# Fitting a nanobody to a Pseudomonas pilus chaperone

A lone tryptophan stands out in this binding site, among prolines, leucines and a scattering of charged side chains. It belongs to the target, a pili assembly chaperone N-terminal domain-containing protein from Pseudomonas. The binder was a 112-residue nanobody, and a script chose its mutations, applying each set to the best design so far, the baseline. All structures and effects on binding here came from a prediction model, not from laboratory experiments.

Target sequence: MNNYFAKGAALGGFLSLLTGPSHAGITLDGTRVVLAGPKKEASILVQNDESASFIIQSWIEPFSASTEQDIPLAITPPLKRLDGNARQRLRVLYQGTGLAADRESVFWLSVQEVPQKSKDENVLQIAVRQRIKLFYRPANLPGDVDQAPSKLQWRLALKNGKPTLEVRNDSAFHISFATVNIKSGSNTYPAPATMLLPYSSQSFAVEGTDSLVPNGTTRIEFETINDEGVSIQHSSNLSS

Starting nanobody: EVQLVESGGGLVQAGGSLRLSCVASGITSSSNVMAWYRQPPGNERDWVATIVGEGTFYADSVKGRFTVSRDNAKNTLYLQMNSLEPEDTATYYCWDETHKIWGQGTLVTVSS

Predicted structure:
Amino acid sequence: MNNYFAKGAALGGFLSLLTGPSHAGITLDGTRVVLAGPKKEASILVQNDESASFIIQSWIEPFSASTEQDIPLAITPPLKRLDGNARQRLRVLYQGTGLAADRESVFWLSVQEVPQKSKDENVLQIAVRQRIKLFYRPANLPGDVDQAPSKLQWRLALKNGKPTLEVRNDSAFHISFATVNIKSGSNTYPAPATMLLPYSSQSFAVEGTDSLVPNGTTRIEFETINDEGVSIQHSSNLSS
Amino acid sequence: EVQLVESGGGLVQAGGSLRLSCVASGITSSSNVMAWYRQPPGNERDWVATIVGEGTFYADSVKGRFTVSRDNAKNTLYLQMNSLEPEDTATYYCWDETHKIWGQGTLVTVSS
């Protein structure tokens, strides 16, 4: 049995056997949106998977730190009643200026079902919010987004006495990790990672050891998520 | 308290023009994103046009006929509607994305 599929099936499946069809009412047709310049518009479909109508609410927000500046993006429609099994195209609109020209920018795109109240106390009502990454990718960035993960530079170091995996991203693109593992001999040590920003370096704690020492067979085995939401396997040596 | 008030609706013959206004009051800074929506009789509210900073965007059904613009000094959003068709009959609503508010709407009726 595939460990990825077992975990995914367990998470998605544990409610389907116990609660039936009242699970999650919204499906997006992707796990991210990429607005690629010189275009000023991108879209994603939202589907109501239930037979009942509900209202969806959509918005864009900063990825991390709040700022005073307005977001130069809009999403339309911000509010929509969506009949059973209907679909709605959400459009992301870019004003054409205000974002970096030398690298990707990232935001959150959120879509939420607005719950309708029920007087039947035997009915469990669950509001569902989905939150995906929204990338703006300027035209004419150096490099290739699909090749950026293979050009990451990995180092193993000690930080506060603990083994720490360092990675440098010299590309103009974000790197979304699904998994990051250090392979050393017959052992595998996870280094759970967050998304890596363009032109940045980050450090990730190595789990399951206090004293990892690299040798000539030490490799970094990692998975990234591409523009289509597909997990891609990579293997790299530690950098010199 | 932020409020949006639309005006300029009315009865017009097909092929005619109208200019809608949406005045925002109770704000301390202009909103970067504003939009027009419309609700035809018996239907849901549909997107018409959006302004994001200086960028303008239009639904396919109105492209080339409608123009969205604004005057930030007056806190006013405009919709110039030309070559009006009976299918443009709707209540037109202003949307302020920054403050997450709708106006009360202004009715446009296009007679054949």
């Amino acid at each position: 049995m595939n460990n990825y599929f077992a975990k995914g099936a367990a998470l998605g499946g544990f409610l389907s056997l116990l609660t039936g069809p009242s699970h999650a009412g919204i499906t997006l047709d992707g796990t991210r949106v990429v607005l690629a310049g010189p275009k000023k518009e991108a879209s994603i479909l939202v589907q109501n998977d239930e037979s009942a109508s509900f209202i969806i609410q959509s918005w864009i927000e900063p990825f991390s730190a709040s700022t005073e500046q307005d977001i130069p993006l809009a999403i339309t429609p911000p509010l929509k009643r969506l009949d059973g099994n209907a679909r709605q195209r959400l459009r992301v609109l870019y004003q054409g200026t205000g974002l970096a020209a030398d690298r990707e920018s990232v935001f959150w795109l959120s879509v939420q079902e607005v719950p309708q109240k029920s007087k039947d106390e035997n009915v469990l009502q669950i509001a569902v919010r989905q939150r995906i990454k929204l990338f703006y990718r300027p035209a004419n960035l150096p490099g290739d987004v699909d090749q950026a993960p293979s050009k990451l530079q990995w180092r193993l170091a000690l930080k506060n006495g603990k083994p720490t995996l360092e990675v440098r991203n010299d590309s103009a693109f974000h790197i979304s990790f699904a998994t990051v593992n250090i392979k050393s001999g017959s052992n595998t040590y996870p280094a759970p990672a967050t998304m890596l920003l363009p032109y940045s370096s980050q450090s990730f704690a190595v789990e399951g050891t206090d004293s990892l020492v690299p040798n000539g067979t030490t490799r970094i085995e990692f998975e990234t998520i591409n523009d289509e939401g597909v997990s891609i396997q990579h293997s790299s040596n530690l950098s010199s | 308290e932020v409020q949006l008030v639309e005006s300029g609706g009315g009865l017009v013959q097909a092929g005619g023009s109208l200019r809608l206004s949406c005045v925002a009051s109770g704000i301390t800074s202009s909103s970067n994103v504003m939009a027009w929506y419309r609700q035809p009789p018996g239907n849901e509210r549909d997107w018409v046009a959006t302004i994001v900073g200086e960028g303008t965007f239009y639904a396919d059904s109105v492209k080339g006929r409608f123009t969205v613009s604004r005057d930030n000094a007056k806190n006013t959003l405009y919709l110039q509607m030309n070559s009006l068709e009976p299918e443009d009959t709707a209540t037109y609503y202003c949307w302020d994305e920054t403050h997450k508010i709708w106006g009360q709407g202004t009715l446009v009726t296009v007679s054949s």

Residues are numbered sequentially along each chain, with no antibody numbering scheme.

In the starting model, the nanobody's CDR1 loop met the target at D70, I71, A74 and Q95. CDR2 covered the target's K40, P72, L73 and L93 to Q95, while W95 in CDR3 rested on its P78. The framework joined in too: Y37 and W47 lay over the target's T76 to P78 and R91, and E44 and D46 formed salt bridges with its R81 and K80.

## Candidate 1: F57→N

The CDR2 mutation F57→N was predicted to destabilize the complex. The phenylalanine had rested against the target's K40, L93 and Y94, whereas asparagine touched T76 and L93 in a shifted pose. The binder's Y37 and T50 found new hydrogen bonds, but N32 and Y37 lost their original ones. A small polar amide was probably a poor substitute for the ring's broad nonpolar face.

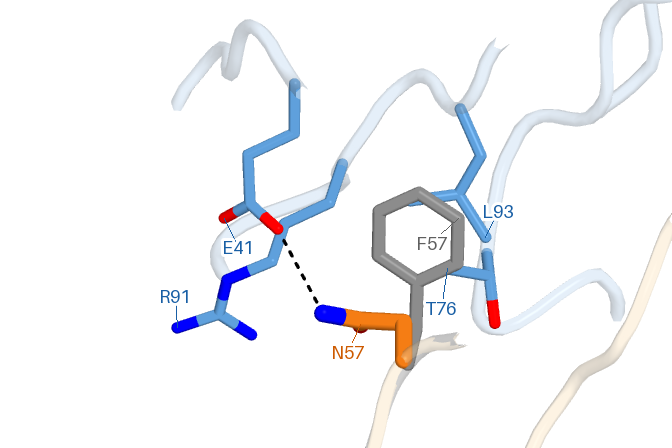
F57→N near the target's E41, T76, R91 and L93, with the old binder laid onto the new pose, the old side chain gray, the new one orange and target residues blue. Each close-up shows one of several predicted models, with close polar atoms joined by dashes; only those that persist from model to model count as bonds in the text.

## Candidate 2: F57→Y

With F57→Y, computed binding went down sharply. The model could no longer place the nanobody with confidence, so there were no new contacts to compare. Tyrosine adds only a hydroxyl, which suggests that the space by the target's K40, L93 and Y94 did not suit a longer, polar-tipped ring.

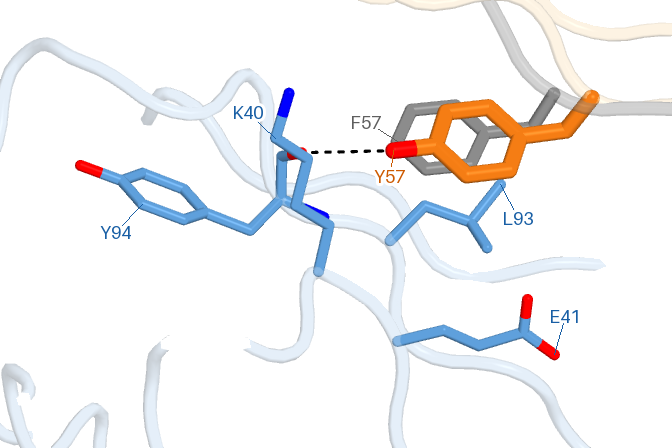
F57→Y with the target's K40, E41, L93 and Y94.

## Candidate 3: G53→V

G53→V, also in CDR2, was predicted to destabilize the complex severely. The glycine had only grazed the target's Q95, and the variant gave no reliable pose. Glycine permits backbone angles that valine resists, so the loop's shape may have mattered more than that faint contact.

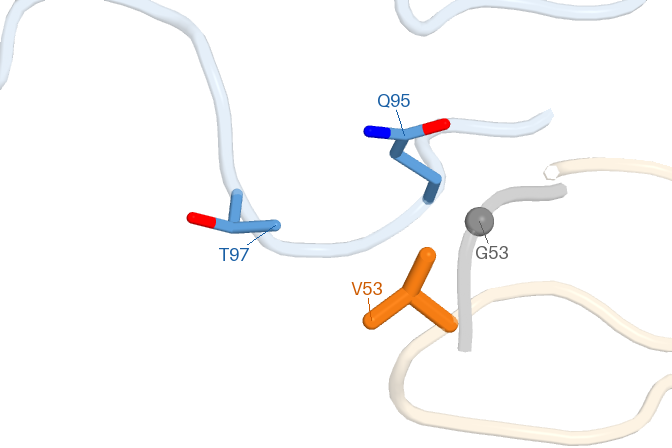
G53→V with the target's Q95 and T97.

## Candidate 4: V52→S

Computed binding dropped steeply for V52→S. This CDR2 valine had nestled against the target's P72, L73 and Q95; with serine, the binding arrangement became uncertain. A smaller, polar side chain plausibly left a largely hydrophobic patch uncovered.

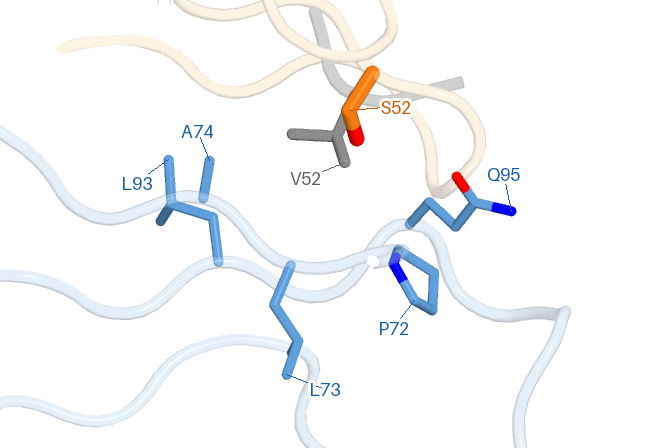
V52→S with the target's P72, L73, A74, L93 and Q95, the variant laid onto the earlier design's pose.

## Candidate 5: N32→L

In CDR1, N32→L was predicted to stabilize the complex, and it became the baseline. Asparagine had touched the target's D70 and hydrogen-bonded to Q95 and the I71 backbone. Leucine gave up those bonds and lay against D70 and P72, where the proline ring offered a natural nonpolar partner.

Elsewhere, the binder's E97 reached the target's A74 and the I75 backbone, and W102 met P78. The binder's D46 lost its salt bridge, and V52 lost contact with the target's L73. The gain may therefore reflect both local packing and a resettled interface.

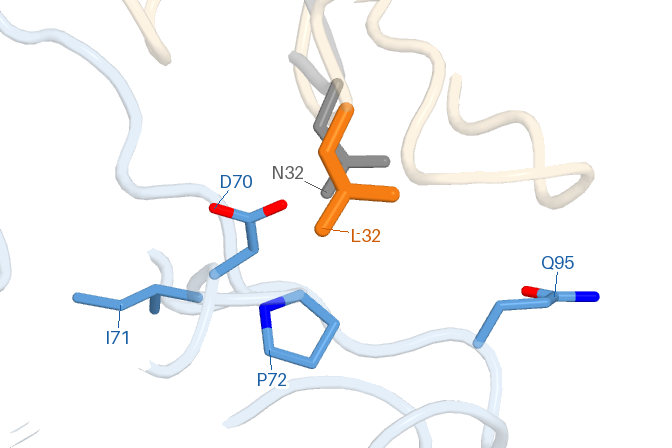
N32→L with the target's D70, I71, P72 and Q95.

## Candidate 6: F57→R and K100→L

Pairing F57→R in CDR2 with K100→L in CDR3 sent computed binding far down. In the baseline, F57 contacted the target's K40, L93, Y94 and Q95, and K100 brushed its tryptophan, W59. No dependable pose emerged for the variant. A positive charge beside the target's K40 could have been unfavorable, but the two mutations' effects could not be separated.

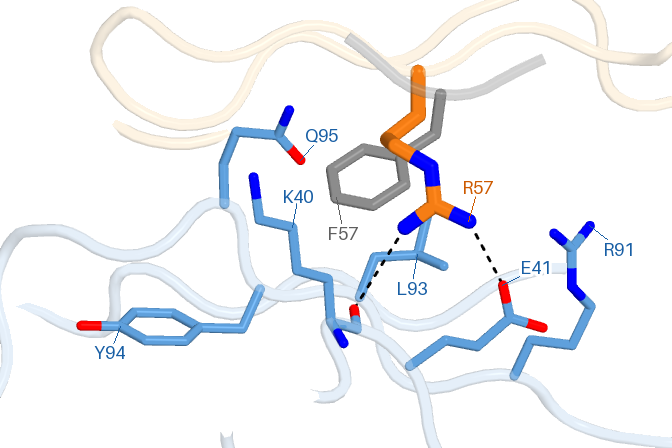
F57→R with the target's K40, E41, R91, L93, Y94 and Q95.

## Candidate 7: L32→Y

L32→Y was predicted to destabilize the complex. Tyrosine kept the contact with the target's P72 but dropped D70, and the binder's V52 also came away from P72. The large, flat ring may have fitted this corner less well than leucine.

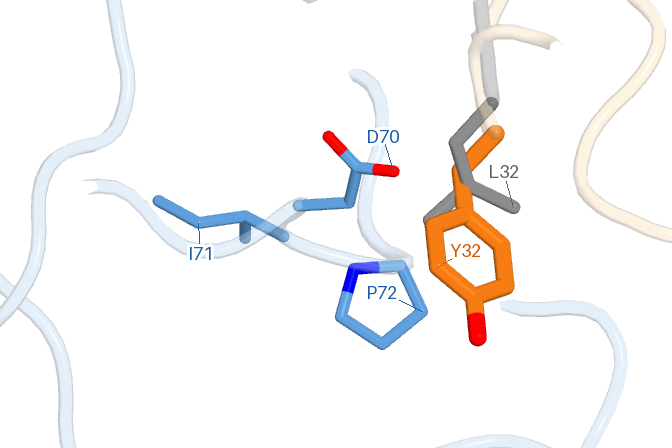
L32→Y with the target's D70, I71 and P72.

## Candidate 8: L32→K

Computed binding went down a long way with L32→K. Lysine might seem a good match for the target's acidic D70, but it touched that residue without forming a salt bridge and lost P72. It apparently surrendered nonpolar packing with little in return.

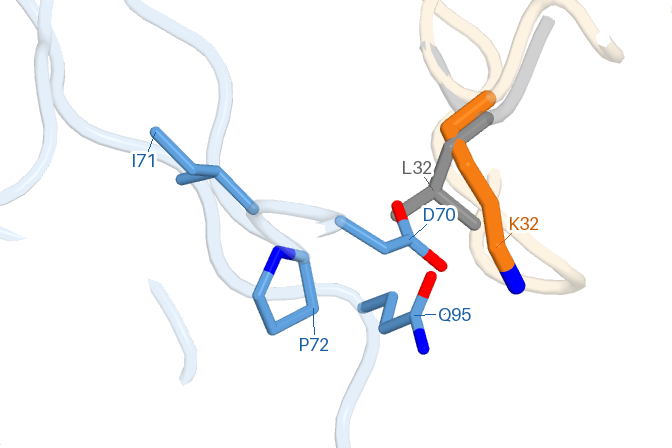
L32→K with the target's D70, I71, P72 and Q95.

## Candidate 9: V52→I and T98→K

Together, V52→I in CDR2 and T98→K in CDR3 raised computed binding, and both were carried forward. The baseline's valine had contacted only the target's P72; isoleucine, one carbon larger, also reached A74, L93 and Q95. Threonine had no stable partner, whereas lysine formed a salt bridge with the target's D70. Meanwhile, the binder's E97 lost its hold on A74 and I75. Fuller packing and charge pairing were both plausible contributors, and neither mutation was tested alone.

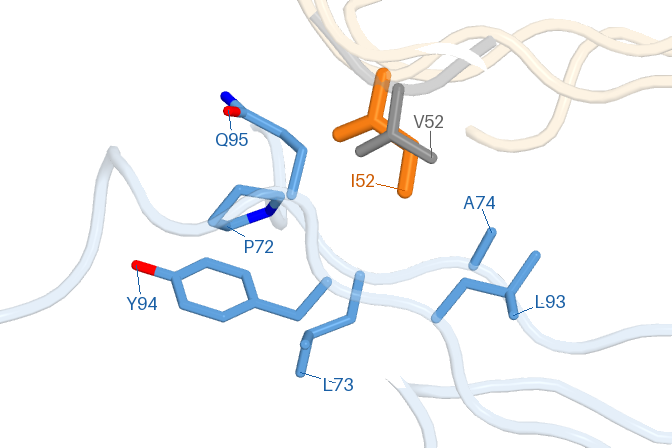
V52→I with the target's P72, L73, A74, L93, Y94 and Q95.

## Candidate 10: I101→N

I101→N left computed binding essentially unchanged, and the baseline stayed. Neither side chain made lasting contact with the target, which probably explains why this CDR3 position tolerated a switch from hydrophobic to polar.

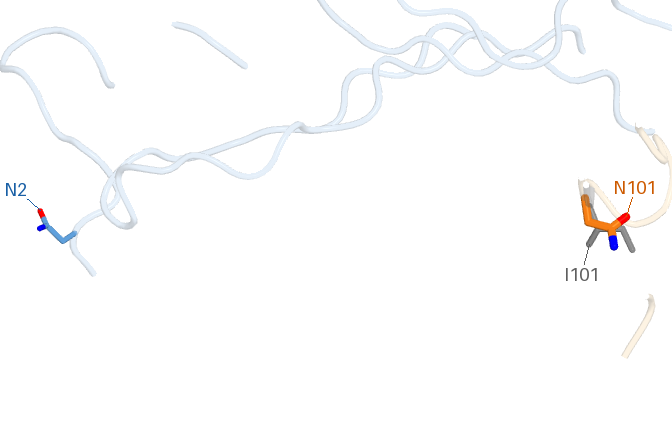
I101→N with the target's N2.

## Candidate 11: L32→Y

On the baseline carrying I52 and K98, L32→Y was again predicted to destabilize the complex. This time tyrosine touched both D70 and P72 on the target, just as leucine did, so the contacts alone did not explain the loss.

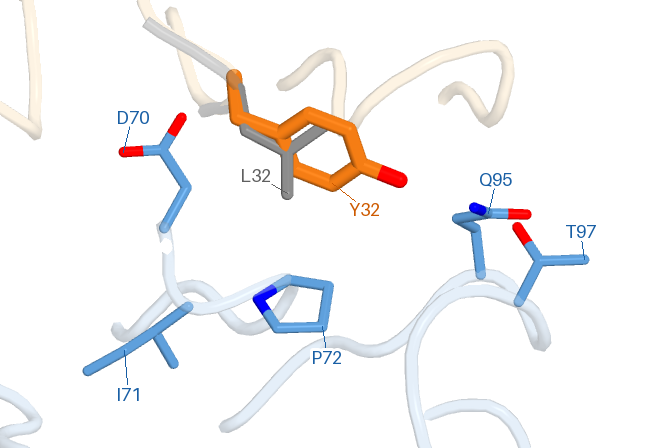
L32→Y with the target's D70, I71, P72, Q95 and T97.

## Candidate 12: L32→N

The reversion L32→N lowered computed binding. Asparagine touched the target's D70 but not P72, and did not recover its original hydrogen bonds. The binder's K98 lost its salt bridge, while E44 gained one with the target's K80 but also came close to the like-charged D83. The result supported leucine's value in this background too.

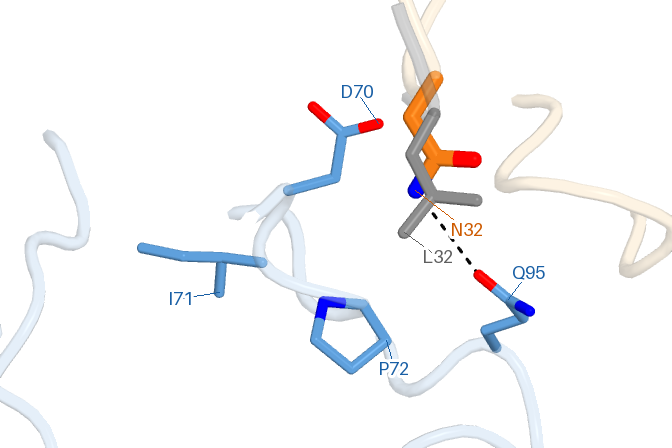
L32→N with the target's D70, I71, P72 and Q95.

## Candidate 13: T50→S

The CDR2 mutation T50→S was predicted to destabilize the complex greatly. Threonine had pressed against the target's L93, which serine hardly reached. A restored salt bridge between the binder's D46 and the target's K80 did not compensate. The two side chains differ by just a methyl group, which likely supplied important hydrophobic contact.

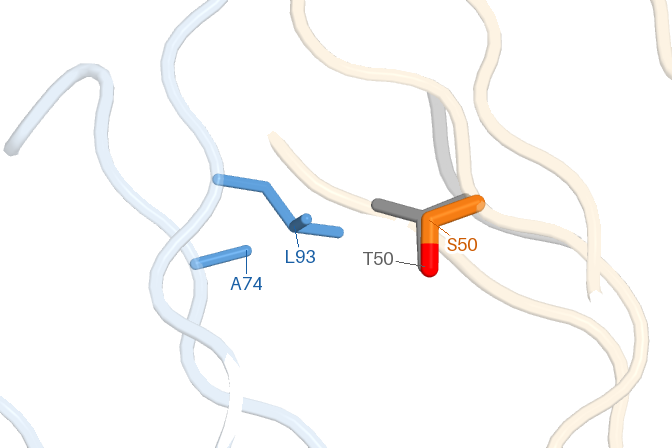
T50→S with the target's A74 and L93.

## Candidate 14: S30→A and I101→L

Computed binding held about level with S30→A in CDR1 and I101→L in CDR3, and neither was kept. Serine had only skimmed the target's D70, and alanine made no steady contact. Position 101 had no consistent partner before or after. Both mutations seemed too peripheral to matter much.

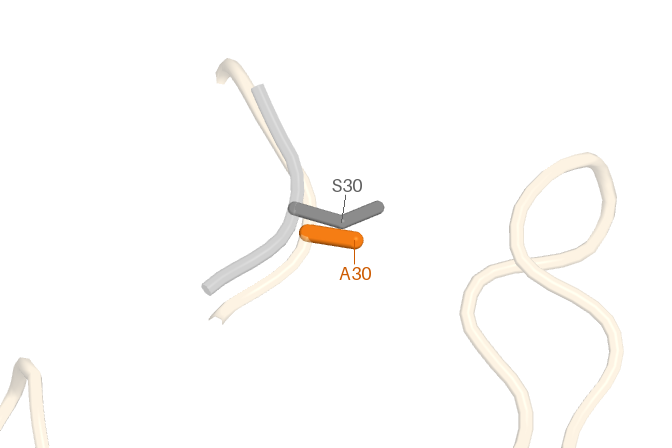
S30→A, with no target residue close enough to be drawn.

## Candidate 15: G55→L

G55→L brought a large fall in computed binding. Like G53, this CDR2 glycine had made only glancing contact with the target's Q95, and replacing it left the pose unresolved. Leucine may have crowded the target or distorted the loop.

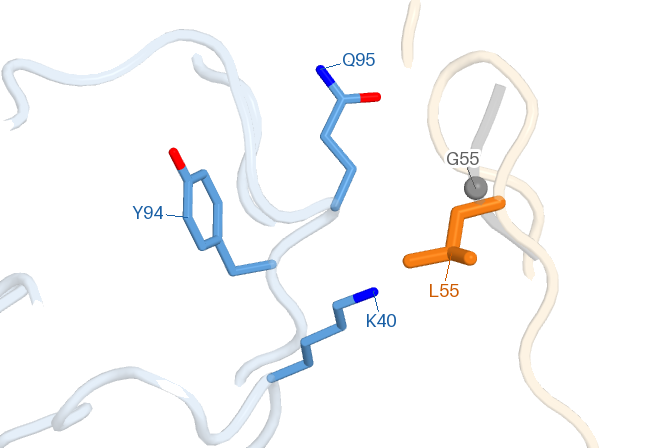
G55→L with the target's K40, Y94 and Q95.

## Candidate 16: F57→Y and H99→A

The combination of F57→Y and the CDR3 mutation H99→A was predicted to destabilize the complex strongly. Tyrosine retained the target's K40 and L93 and hydrogen-bonded to the Y94 backbone, but lost phenylalanine's packing against Y94 and Q95. Position 99 had no steady contact in either form. The binder's K98 salt bridge disappeared, and the one from D46 returned. Candidate 2 makes tyrosine the likelier cause, although a contribution from alanine could not be excluded.

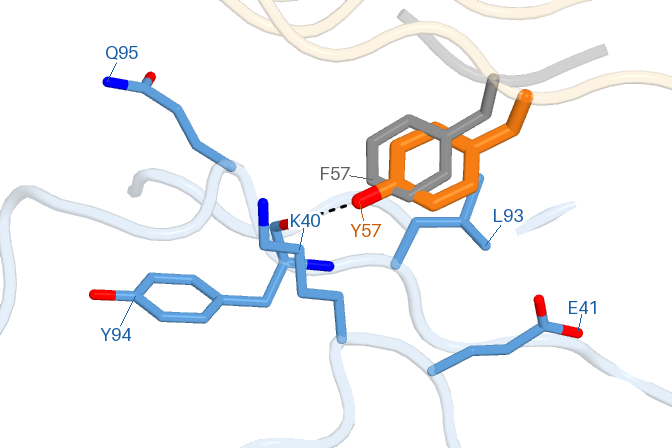
F57→Y with the target's K40, E41, L93, Y94 and Q95.

## Candidate 17: E97→Q

Computed binding went up with E97→Q in CDR3, making it the new baseline. Glutamate had sat loosely beside the target's L73, A74 and I75, whereas glutamine hydrogen-bonded to the backbone of L73 and I75. An amide can donate hydrogen bonds to backbone carbonyls, which a charged carboxylate cannot, and that probably suited this uncharged stretch.

The binder's L32 also gained a backbone hydrogen bond to the target's D70. The improvement came even though the binder's Y37 lost its hydrogen bond to T76 and K98 lost its salt bridge.

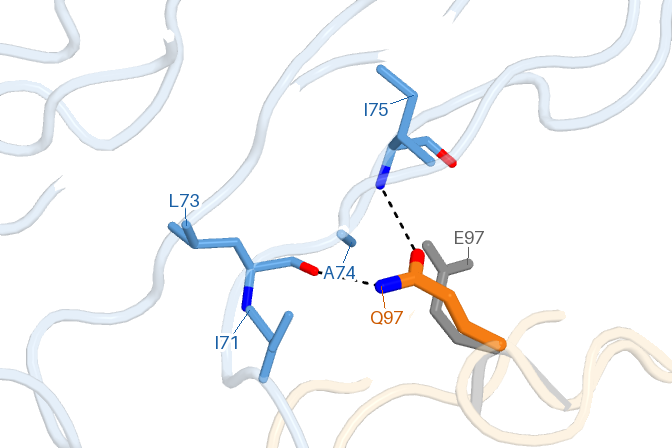
E97→Q with the target's I71, L73, A74 and I75.

## What this target wants from a binder

The best design was candidate 17, carrying N32→L, V52→I, E97→Q and T98→K. Its interface was modelled with confidence, and its computed binding was far above that of the start.

Final nanobody: EVQLVESGGGLVQAGGSLRLSCVASGITSSSLVMAWYRQPPGNERDWVATIIGEGTFYADSVKGRFTVSRDNAKNTLYLQMNSLEPEDTATYYCWDQKHKIWGQGTLVTVSS

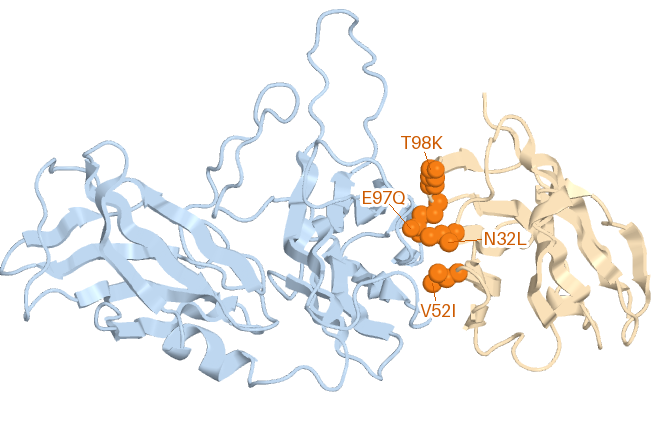
The final complex, with the target pale blue, the binder pale orange and the side chains that differ from the start shown as orange spheres.

The predictions favor closely fitted nonpolar contact across the target's P72, A74 and L93. On the binder, that means leucine at 32, threonine with its methyl group at 50, a branched hydrophobic residue at 52 and phenylalanine at 57. They also favor a neutral amide at 97, facing the target's L73 and I75 backbone.

The binder's V33, Y37, E44, W47, W95 and W102 completed the interface, with the aromatic residues gathered over the target's T76 to P78, but none was varied. K98 and K100 rested against the target's D70 and W59, though their individual value was not established. Salt bridges came and went without tracking computed binding, and positions 30 and 101 tolerated the mutations tried.

The predictions argue against bulky replacements for the CDR2 glycines at 53 and 55, serine at 50 or 52, and tyrosine, lysine or asparagine at 32. At 57, they disfavor giving the plain aromatic ring up for a polar side chain, or even adding a hydroxyl to it.